Mutating a nanobody against a Ktedonobacterales glyoxalase superfamily protein

The starting design is a 118-residue nanobody (VHH) set against a helix and nearby loop of a glyoxalase/bleomycin resistance protein/dioxygenase superfamily protein from Ktedonobacterales. All structures and binding outcomes here are computed, not measured.

Target sequence: MFQIEALDHIGLIVQNVQYSVEWYSSVLGMHPCQACSLSGEKQQSIRVTSGSASIVLFPPSARNKVMPFYGHIAMRLLRTDFERAKEHLQSKRVPFNIVSYPSYDSIYLKDPDGYQIELSTAK

Starting binder sequence: QVQLVESGGGLVQPGGSLRLSCVDSRSISDVIVMNWYRQAPGKERELVAALFSRFPTEYADSVKGRFTISRDNAKNTVYLQMRDLKPEDTAVYYCNLFRASEGPSGPWGQGTQVTVSS

The predicted pose of the binder on its target:
Amino acid sequence: MFQIEALDHIGLIVQNVQYSVEWYSSVLGMHPCQACSLSGEKQQSIRVTSGSASIVLFPPSARNKVMPFYGHIAMRLLRTDFERAKEHLQSKRVPFNIVSYPSYDSIYLKDPDGYQIELSTAK
Amino acid sequence: QVQLVESGGGLVQPGGSLRLSCVDSRSISDVIVMNWYRQAPGKERELVAALFSRFPTEYADSVKGRFTISRDNAKNTVYLQMRDLKPEDTAVYYCNLFRASEGPSGPWGQGTQVTVSS
Repeated sequence: MFQIEALDHIGLIVQNVQYSVEWYSSVLGMHPCQACSLSGEKQQSIRVTSGSASIVLFPPSARNKVMPFYGHIAMRLLRTDFERAKEHLQSKRVPFNIVSYPSYDSIYLKDPDGYQIELSTAK
Repeated sequence: QVQLVESGGGLVQPGGSLRLSCVDSRSISDVIVMNWYRQAPGKERELVAALFSRFPTEYADSVKGRFTISRDNAKNTVYLQMRDLKPEDTAVYYCNLFRASEGPSGPWGQGTQVTVSS
């Protein structure tokens, strides 16, 4: 039997990779991964990271379309970063909702293509 | 092979100013994210400033109002203007340029040392 060590990344098909890279960097502080690939060849997808959280952004193709799903991508914040995230999103006029659960508080927002993102912090 | 050269660091008194430069051997006109990071001894590398094509510039809270990132495409140079320097700004400063057509850049450059001492 084997064990999965961690979720490595989520891959998303996005309408404009350049725009989405800038959006994730500016809005969520997820920056292009330094030294993630040393291929030296033209690359169709871009990885953005914050700590161990990674999203890989792919352009659409004839076979792969932008298709937001009903689920969401959840990423964890420390409590202090949760409060900073609320201020940051407000200052950027990014729409979001806050929901309080028994064990977590969460911020929900959508990326430029309609993918739902949850930023959560434990109570 | 992309080569970034950071420069402009040095020893400065608290309250002083420095302008760091990041020069790329290739054109920067197609760069969409330009970052400055810093790393103090015994600490992790942290983002200082990020310059975008389509979004407002972002700064670390500790440097807002004191540091300004900018670019000069004609000189293939990204700048970090640092004012009102404090001892806690002491670090090696690194730049990183991201081009969507080629993905993330290669390894870090050597950086430039900034030392703020009373």

Numbering is sequential along each chain, with no antibody scheme. Binder CDR2 residues F52 to F55 cover Y19, E22, W23, S25 and S26 of the target helix. CDR1 touches target Q18 and P32, and CDR3 reaches target Q18, V21, P32, Q34 and I46. This design begins as the current lead.

Consider E58D, in CDR2, where the glutamate forms a salt bridge with target K92. Relative to the current lead, predicted affinity is essentially unchanged. D58 keeps the bridge and binder P56 gains a backbone hydrogen bond to target K92, so either acid seems to serve. E58 stays.

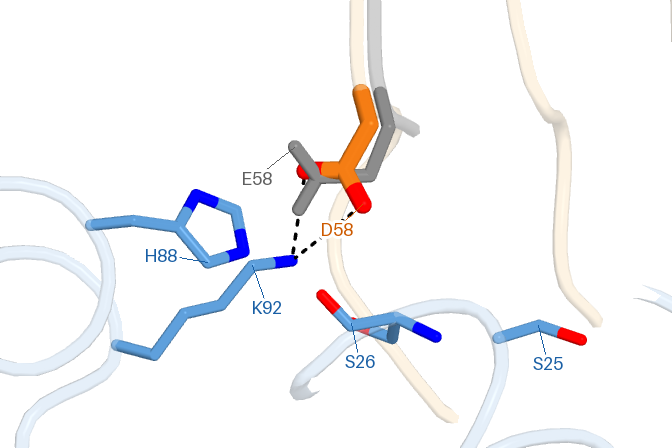
E58D beside target S25, S26, H88 and K92, with the old side chain gray, the new one orange and target residues blue. In every panel, a dashed line is a polar contact in that particular model; the text goes by what most predictions agree on, which may be fewer bonds.

E58N replaces the same salt-bridging glutamate with a neutral amide. In this mutant, interaction with the target is predicted to be favoured. N58 hydrogen-bonds to target K92 and to the backbone of target S25 and S26, and rests against S26. An amide can donate hydrogen bonds as a carboxylate cannot, which probably outweighs some lost contact elsewhere with target E22 and Q34. E58N is carried forward.

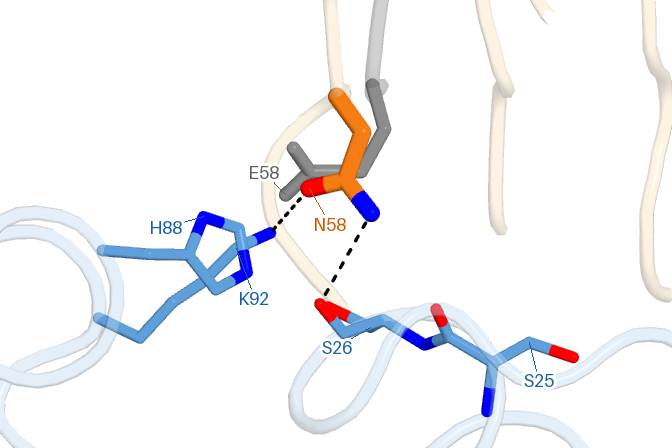
E58N beside target S25, S26, H88 and K92.

V33I enlarges a CDR1 valine that sits against target P32. For the modelled complex, this is an affinity-enhancing change. I33 keeps that contact and also reaches target E22, although binder I32 loses target V21. The extra methyl group likely fills space between the target's helix and loop. V33I joins the current lead.

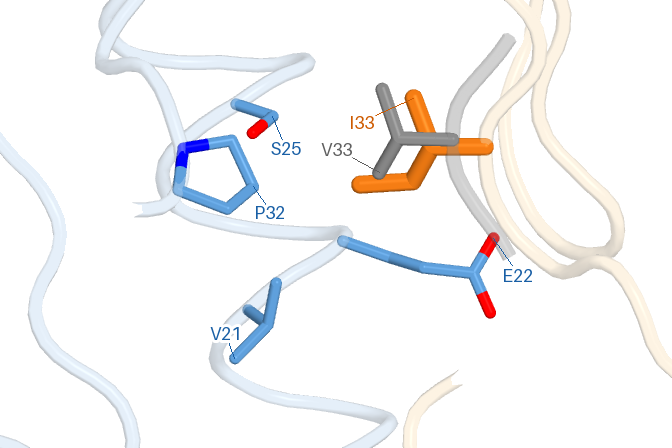
V33I among target V21, E22, S25 and P32.

F52Y adds a hydroxyl to the CDR2 ring lying on target S25 and S26. With it applied, predicted binding is greatly reduced. The binder can no longer be placed reliably, so there are no contacts to read, but the hydroxyl may be hard to accommodate in this loop. F52 stays.

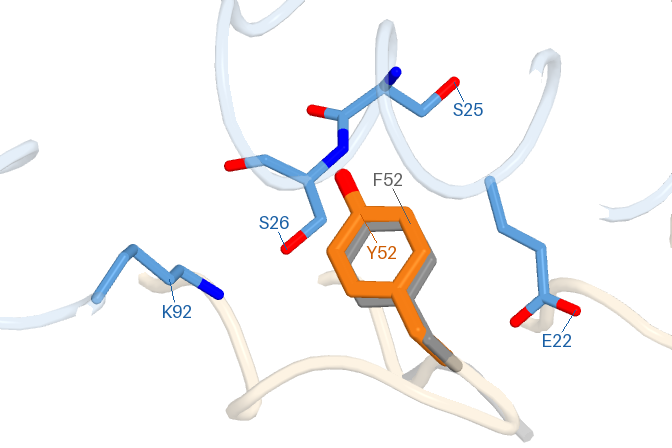
F52Y laid onto the earlier pose, with target E22, S25, S26 and K92.

Consider T57S, at a CDR2 threonine that only grazes target K92. Relative to the current lead, computed affinity is raised. Serine makes the same marginal contact, so the contacts do not explain the gain. T57S is kept.

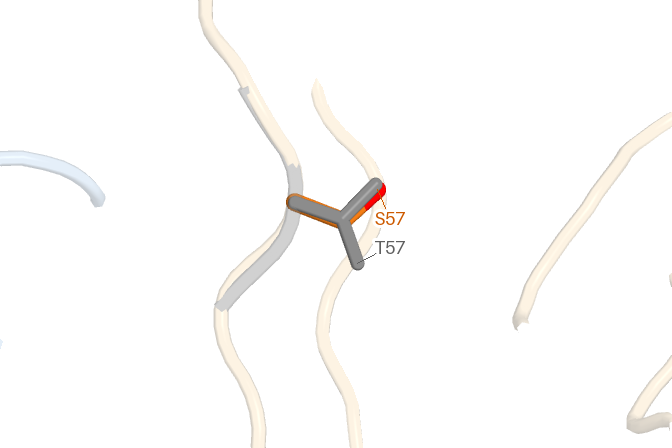
T57S, with no target residue close enough to draw.

N58D puts an acid in place of the amide bonded to target S25, S26 and K92. Under this mutation, interaction is predicted to be strongly disfavoured. D58 forms a salt bridge with target K92 but loses the packing and the bonds to the target backbone, which appear to be worth more than the charge pair. N58 stays.

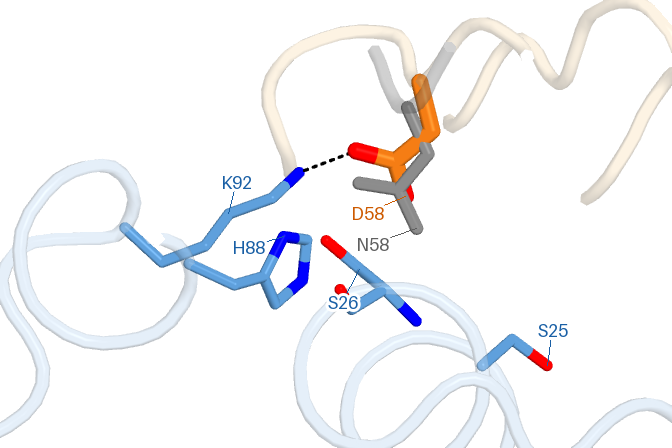
N58D beside target S25, S26, H88 and K92.

S53R+N58Q+E102D+P104L spans CDR2 and CDR3. Binder S53 hydrogen-bonds to target E22, and N58 to target S25, S26 and K92. Binder E102 has no steady partner, and P104 leans on target Q34. In the model, the combination is a strongly affinity-reducing change. No dependable pose emerges. Glutamine may be too long for the bonds N58 makes, but no mutation is isolated, and none is kept.

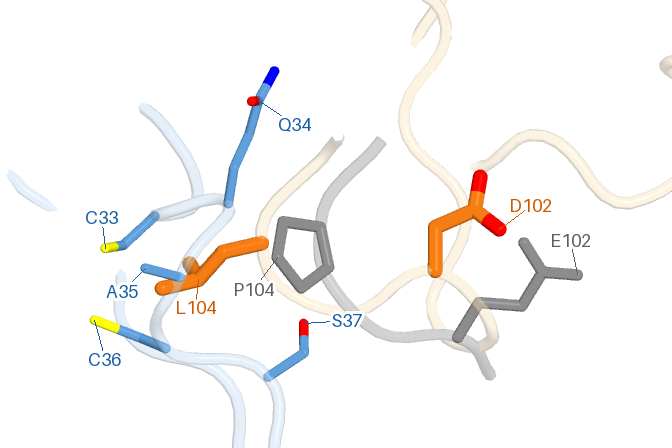
P104L and E102D laid onto the earlier pose, with target C33 to S37.

P56V alters a CDR2 proline that touches target K92 and hydrogen-bonds to it through the binder backbone. With it applied, expected binding drops sharply. The placement becomes uncertain, perhaps because a β-branched residue suits this bend in the loop poorly. P56 stays.

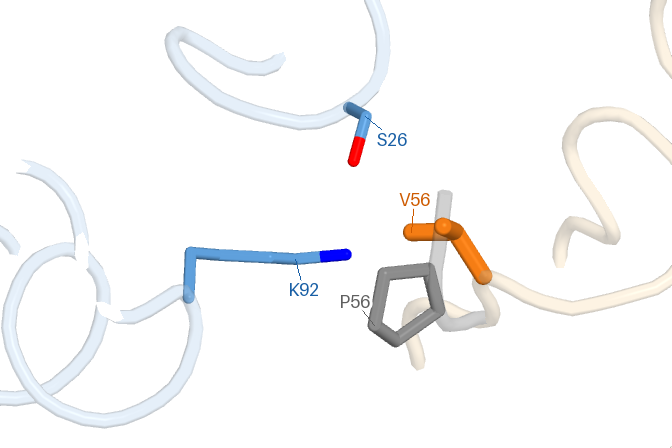
P56V laid onto the earlier pose, with target S26 and K92.

Consider F55N+P56L+S57K+P104L. Binder F55 nestles among target Y19, E22, W23 and S26, binder P56 holds target K92 while S57 skims it, and binder P104 meets target Q34. Predicted affinity falls far below that of the current lead, and the complex has no trustworthy pose. Losing the aromatic ring or the proline could be responsible, though the effects cannot be separated. The mutant is dropped.

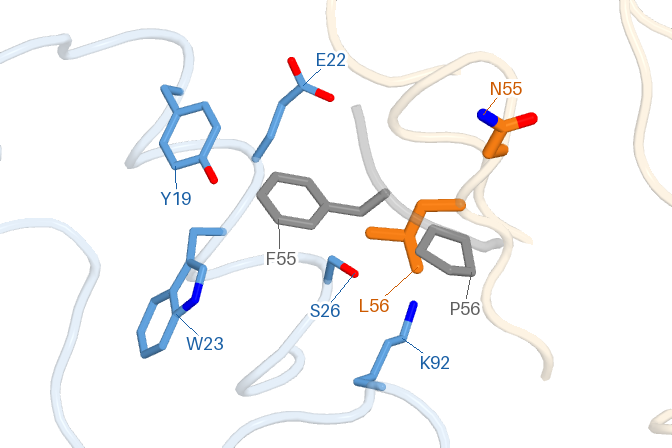
F55N and P56L laid onto the earlier pose, with target Y19, E22, W23, S26 and K92.

F98Y changes the CDR3 ring that covers target P32 and I46. In this mutant, the modelled interaction is about unaffected. Y98 keeps target P32 and exchanges I46 for V21, apparently an even trade of nonpolar contacts. F98 stays.

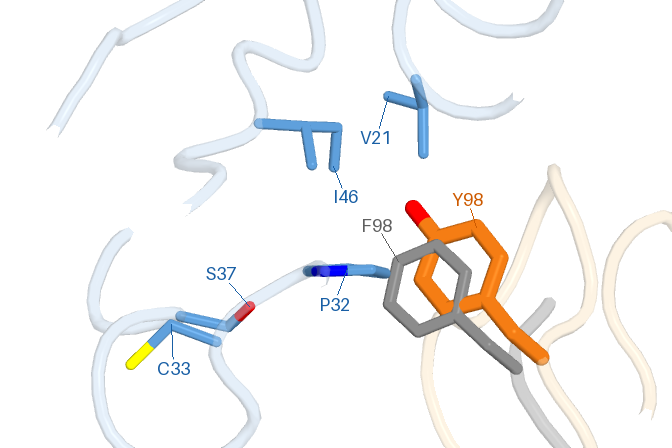
F98Y among target V21, P32, C33, S37 and I46.

S105N alters a CDR3 serine with no lasting target contact. For the complex, it is computed to be an affinity-neutral change. N105 only brushes target Q34, probably too lightly to matter. The current lead stands.

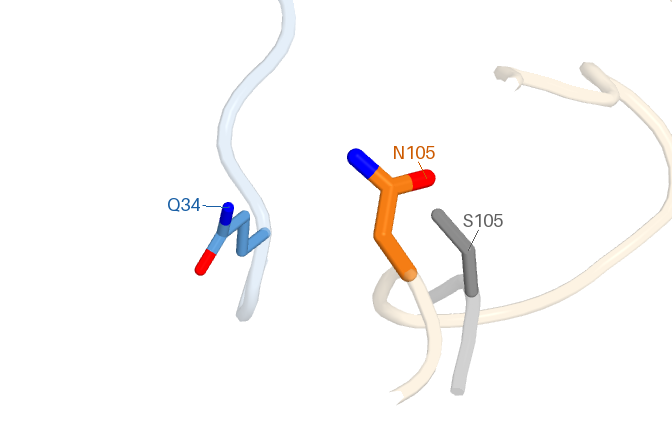
S105N near target Q34.

P56G removes the side chain of the proline that engages target K92. With it applied, predicted binding is maintained. G56 hardly reaches that lysine, but the backbones of binder F55 and S57 now hydrogen-bond to it. The F55 backbone also bonds to target S26, while binder N58 loses its bond to target S25. Glycine may permit a compensating loop shape that valine does not. P56 stays.

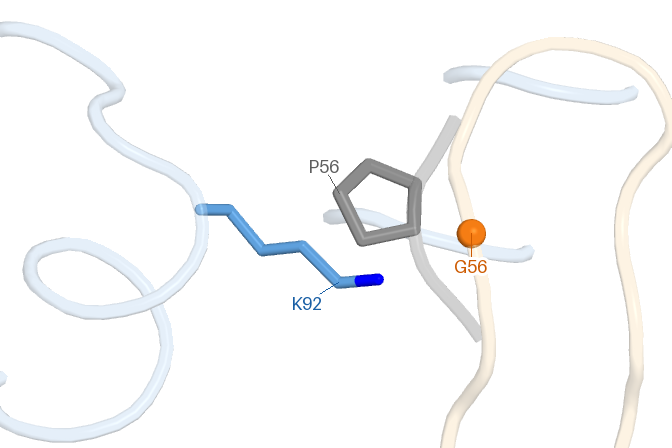
P56G near target K92.

Consider F52Y+S53R+P56G+N58T. In that order, the old residues contact target S25 and S26, target E22, target K92, and target S25, S26 and K92. Relative to the current lead, predicted affinity is lowered. Y52 finds room here and hydrogen-bonds to target S25, R53 keeps only a backbone bond to target E22, and G56 and T58 make faint contact. Losing the N58 bonds is a plausible cost, though not an isolated one. None is adopted.

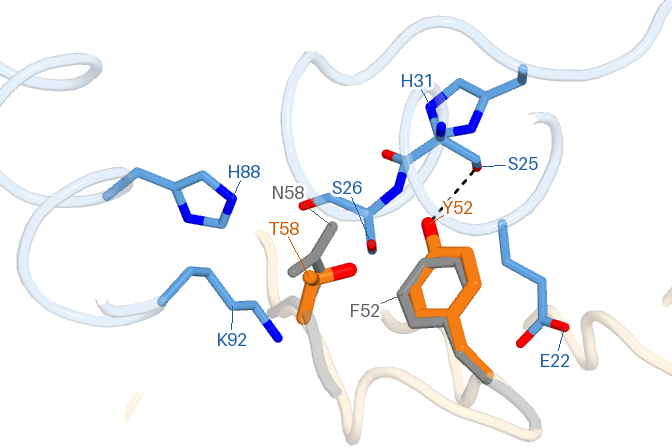
F52Y and N58T with target E22, S25, S26, H31, H88 and K92.

S105H puts a ring in place of the CDR3 serine that lacks a steady partner. Under this mutation, interaction is expected to be largely unaffected. Like asparagine, histidine just skims target Q34, suggesting that the position lies at the rim of the interface. S105 stays.

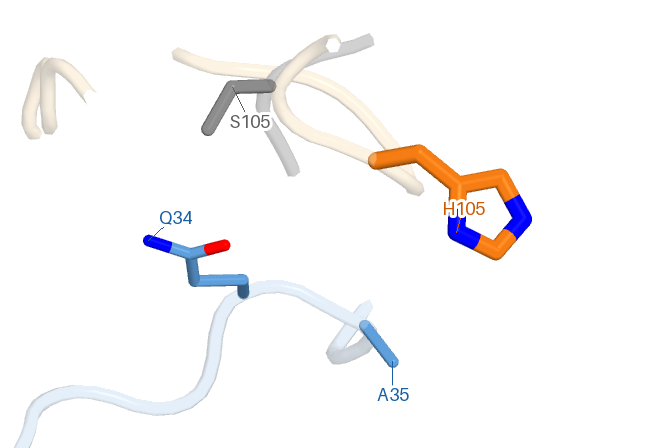
S105H with target Q34 and A35, the old binder laid onto the new pose.

S53R+R54H+P104Y+S105N alters two pairs of neighbours. Binder S53 hydrogen-bonds to target E22, and binder R54 lies on target Y19 and forms a salt bridge with E22. Binder P104 touches target Q34, while S105 is free. For the modelled complex, this is an affinity-enhancing change.

R53 takes over the salt bridge to target E22 and adds a hydrogen bond to target Q18. H54 still lies on target Y19 and E22 and hydrogen-bonds to the latter. Y104 spreads over target P32 and Q34 and bonds to the P32 backbone, N105 grazes target Q34, and binder I32 regains target V21. The richer polar network and the tyrosine may both help, but neither is tested alone. All four mutations enter the current lead.

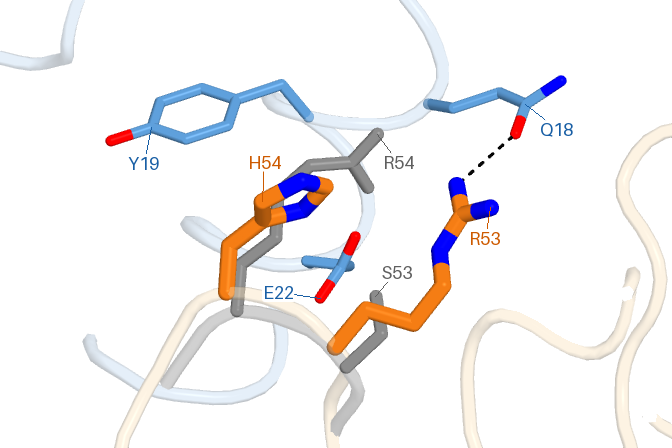
R54H and S53R with target Q18, Y19 and E22.

N58D, in this new background, again replaces the amide bonded to target S25, S26 and K92. With it applied, computed binding is reduced. As before, D58 has only a salt bridge to target K92, which supports the value of a hydrogen-bond donor here. N58 stays.

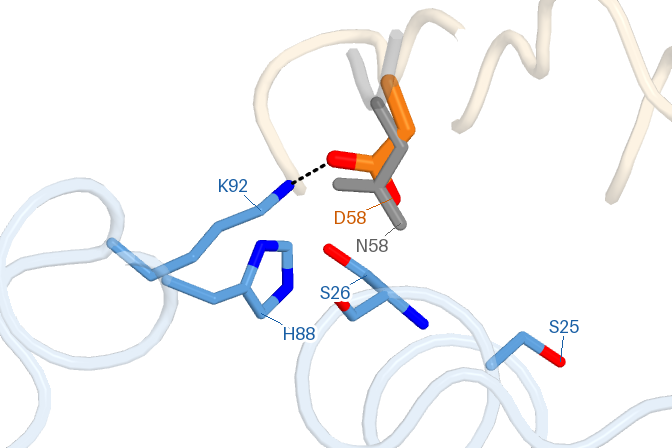
N58D with target S25, S26, H88 and K92.

Consider I32V+R53W+F55L+N58D. Binder I32 rests on target Q18, V21 and E22, and R53 bonds to target Q18 and E22. Binder F55 covers target Y19, E22, W23 and S26, and N58 holds target S25, S26 and K92. Relative to the current lead, predicted affinity is much lower. The binder adopts a different pose, with V32 on target E22 and S26, L55 on target Q18 and V21, and D58 just reaching target Q18. W53 retains only a backbone bond to target E22. Removing several anchors at once probably unseats CDR2. The mutant is dropped.

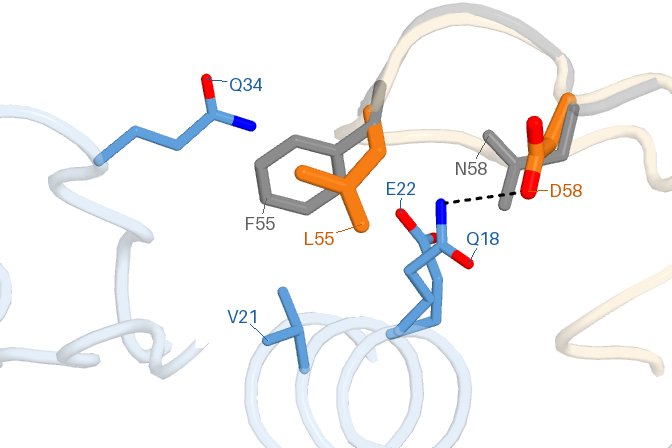
F55L and N58D with target Q18, V21, E22 and Q34, the old binder laid onto the new pose.

The best design overall is V33I+S53R+R54H+T57S+E58N+P104Y+S105N, predicted to bind far better than the start. Its interface is modelled with confidence and includes a salt bridge from binder framework D61 to target R84.

Final binder sequence: QVQLVESGGGLVQPGGSLRLSCVDSRSISDVIIMNWYRQAPGKERELVAALFRHFPSNYADSVKGRFTISRDNAKNTVYLQMRDLKPEDTAVYYCNLFRASEGYNGPWGQGTQVTVSS

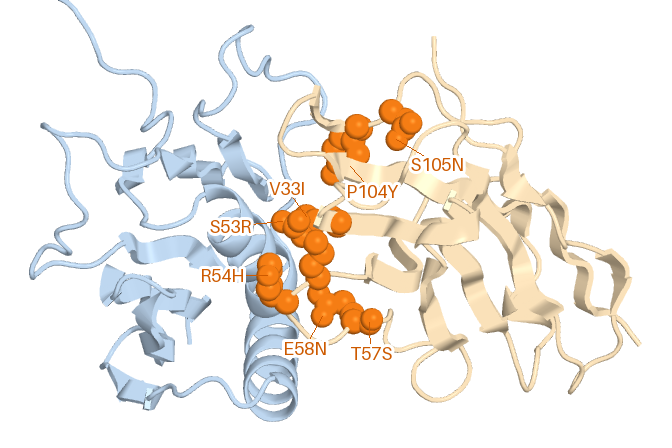
The whole final complex, with the target pale blue, the binder pale orange and side chains that differ from the start as orange spheres.

The predictions favour a binder whose CDR2 grips the target helix. That means phenylalanines at binder 52 and 55 for packing, and hydrogen-bond donors at 53 and 54, one positively charged, around target E22. At binder 58 they favour asparagine, a short amide that reaches both the target backbone and K92. Around target P32 they favour isoleucine at binder 33 and accept either phenylalanine or tyrosine at 98. Tyrosine at binder 104 is supported only as part of a group, serine at 57 helps for no visible reason, and 105 tolerates the polar residues tried.

The predictions argue against an acid at binder 58, tyrosine at 52, and valine at 56, where proline or glycine fits. Both combinations that replace binder F55 also fare much worse, so that ring is probably best retained.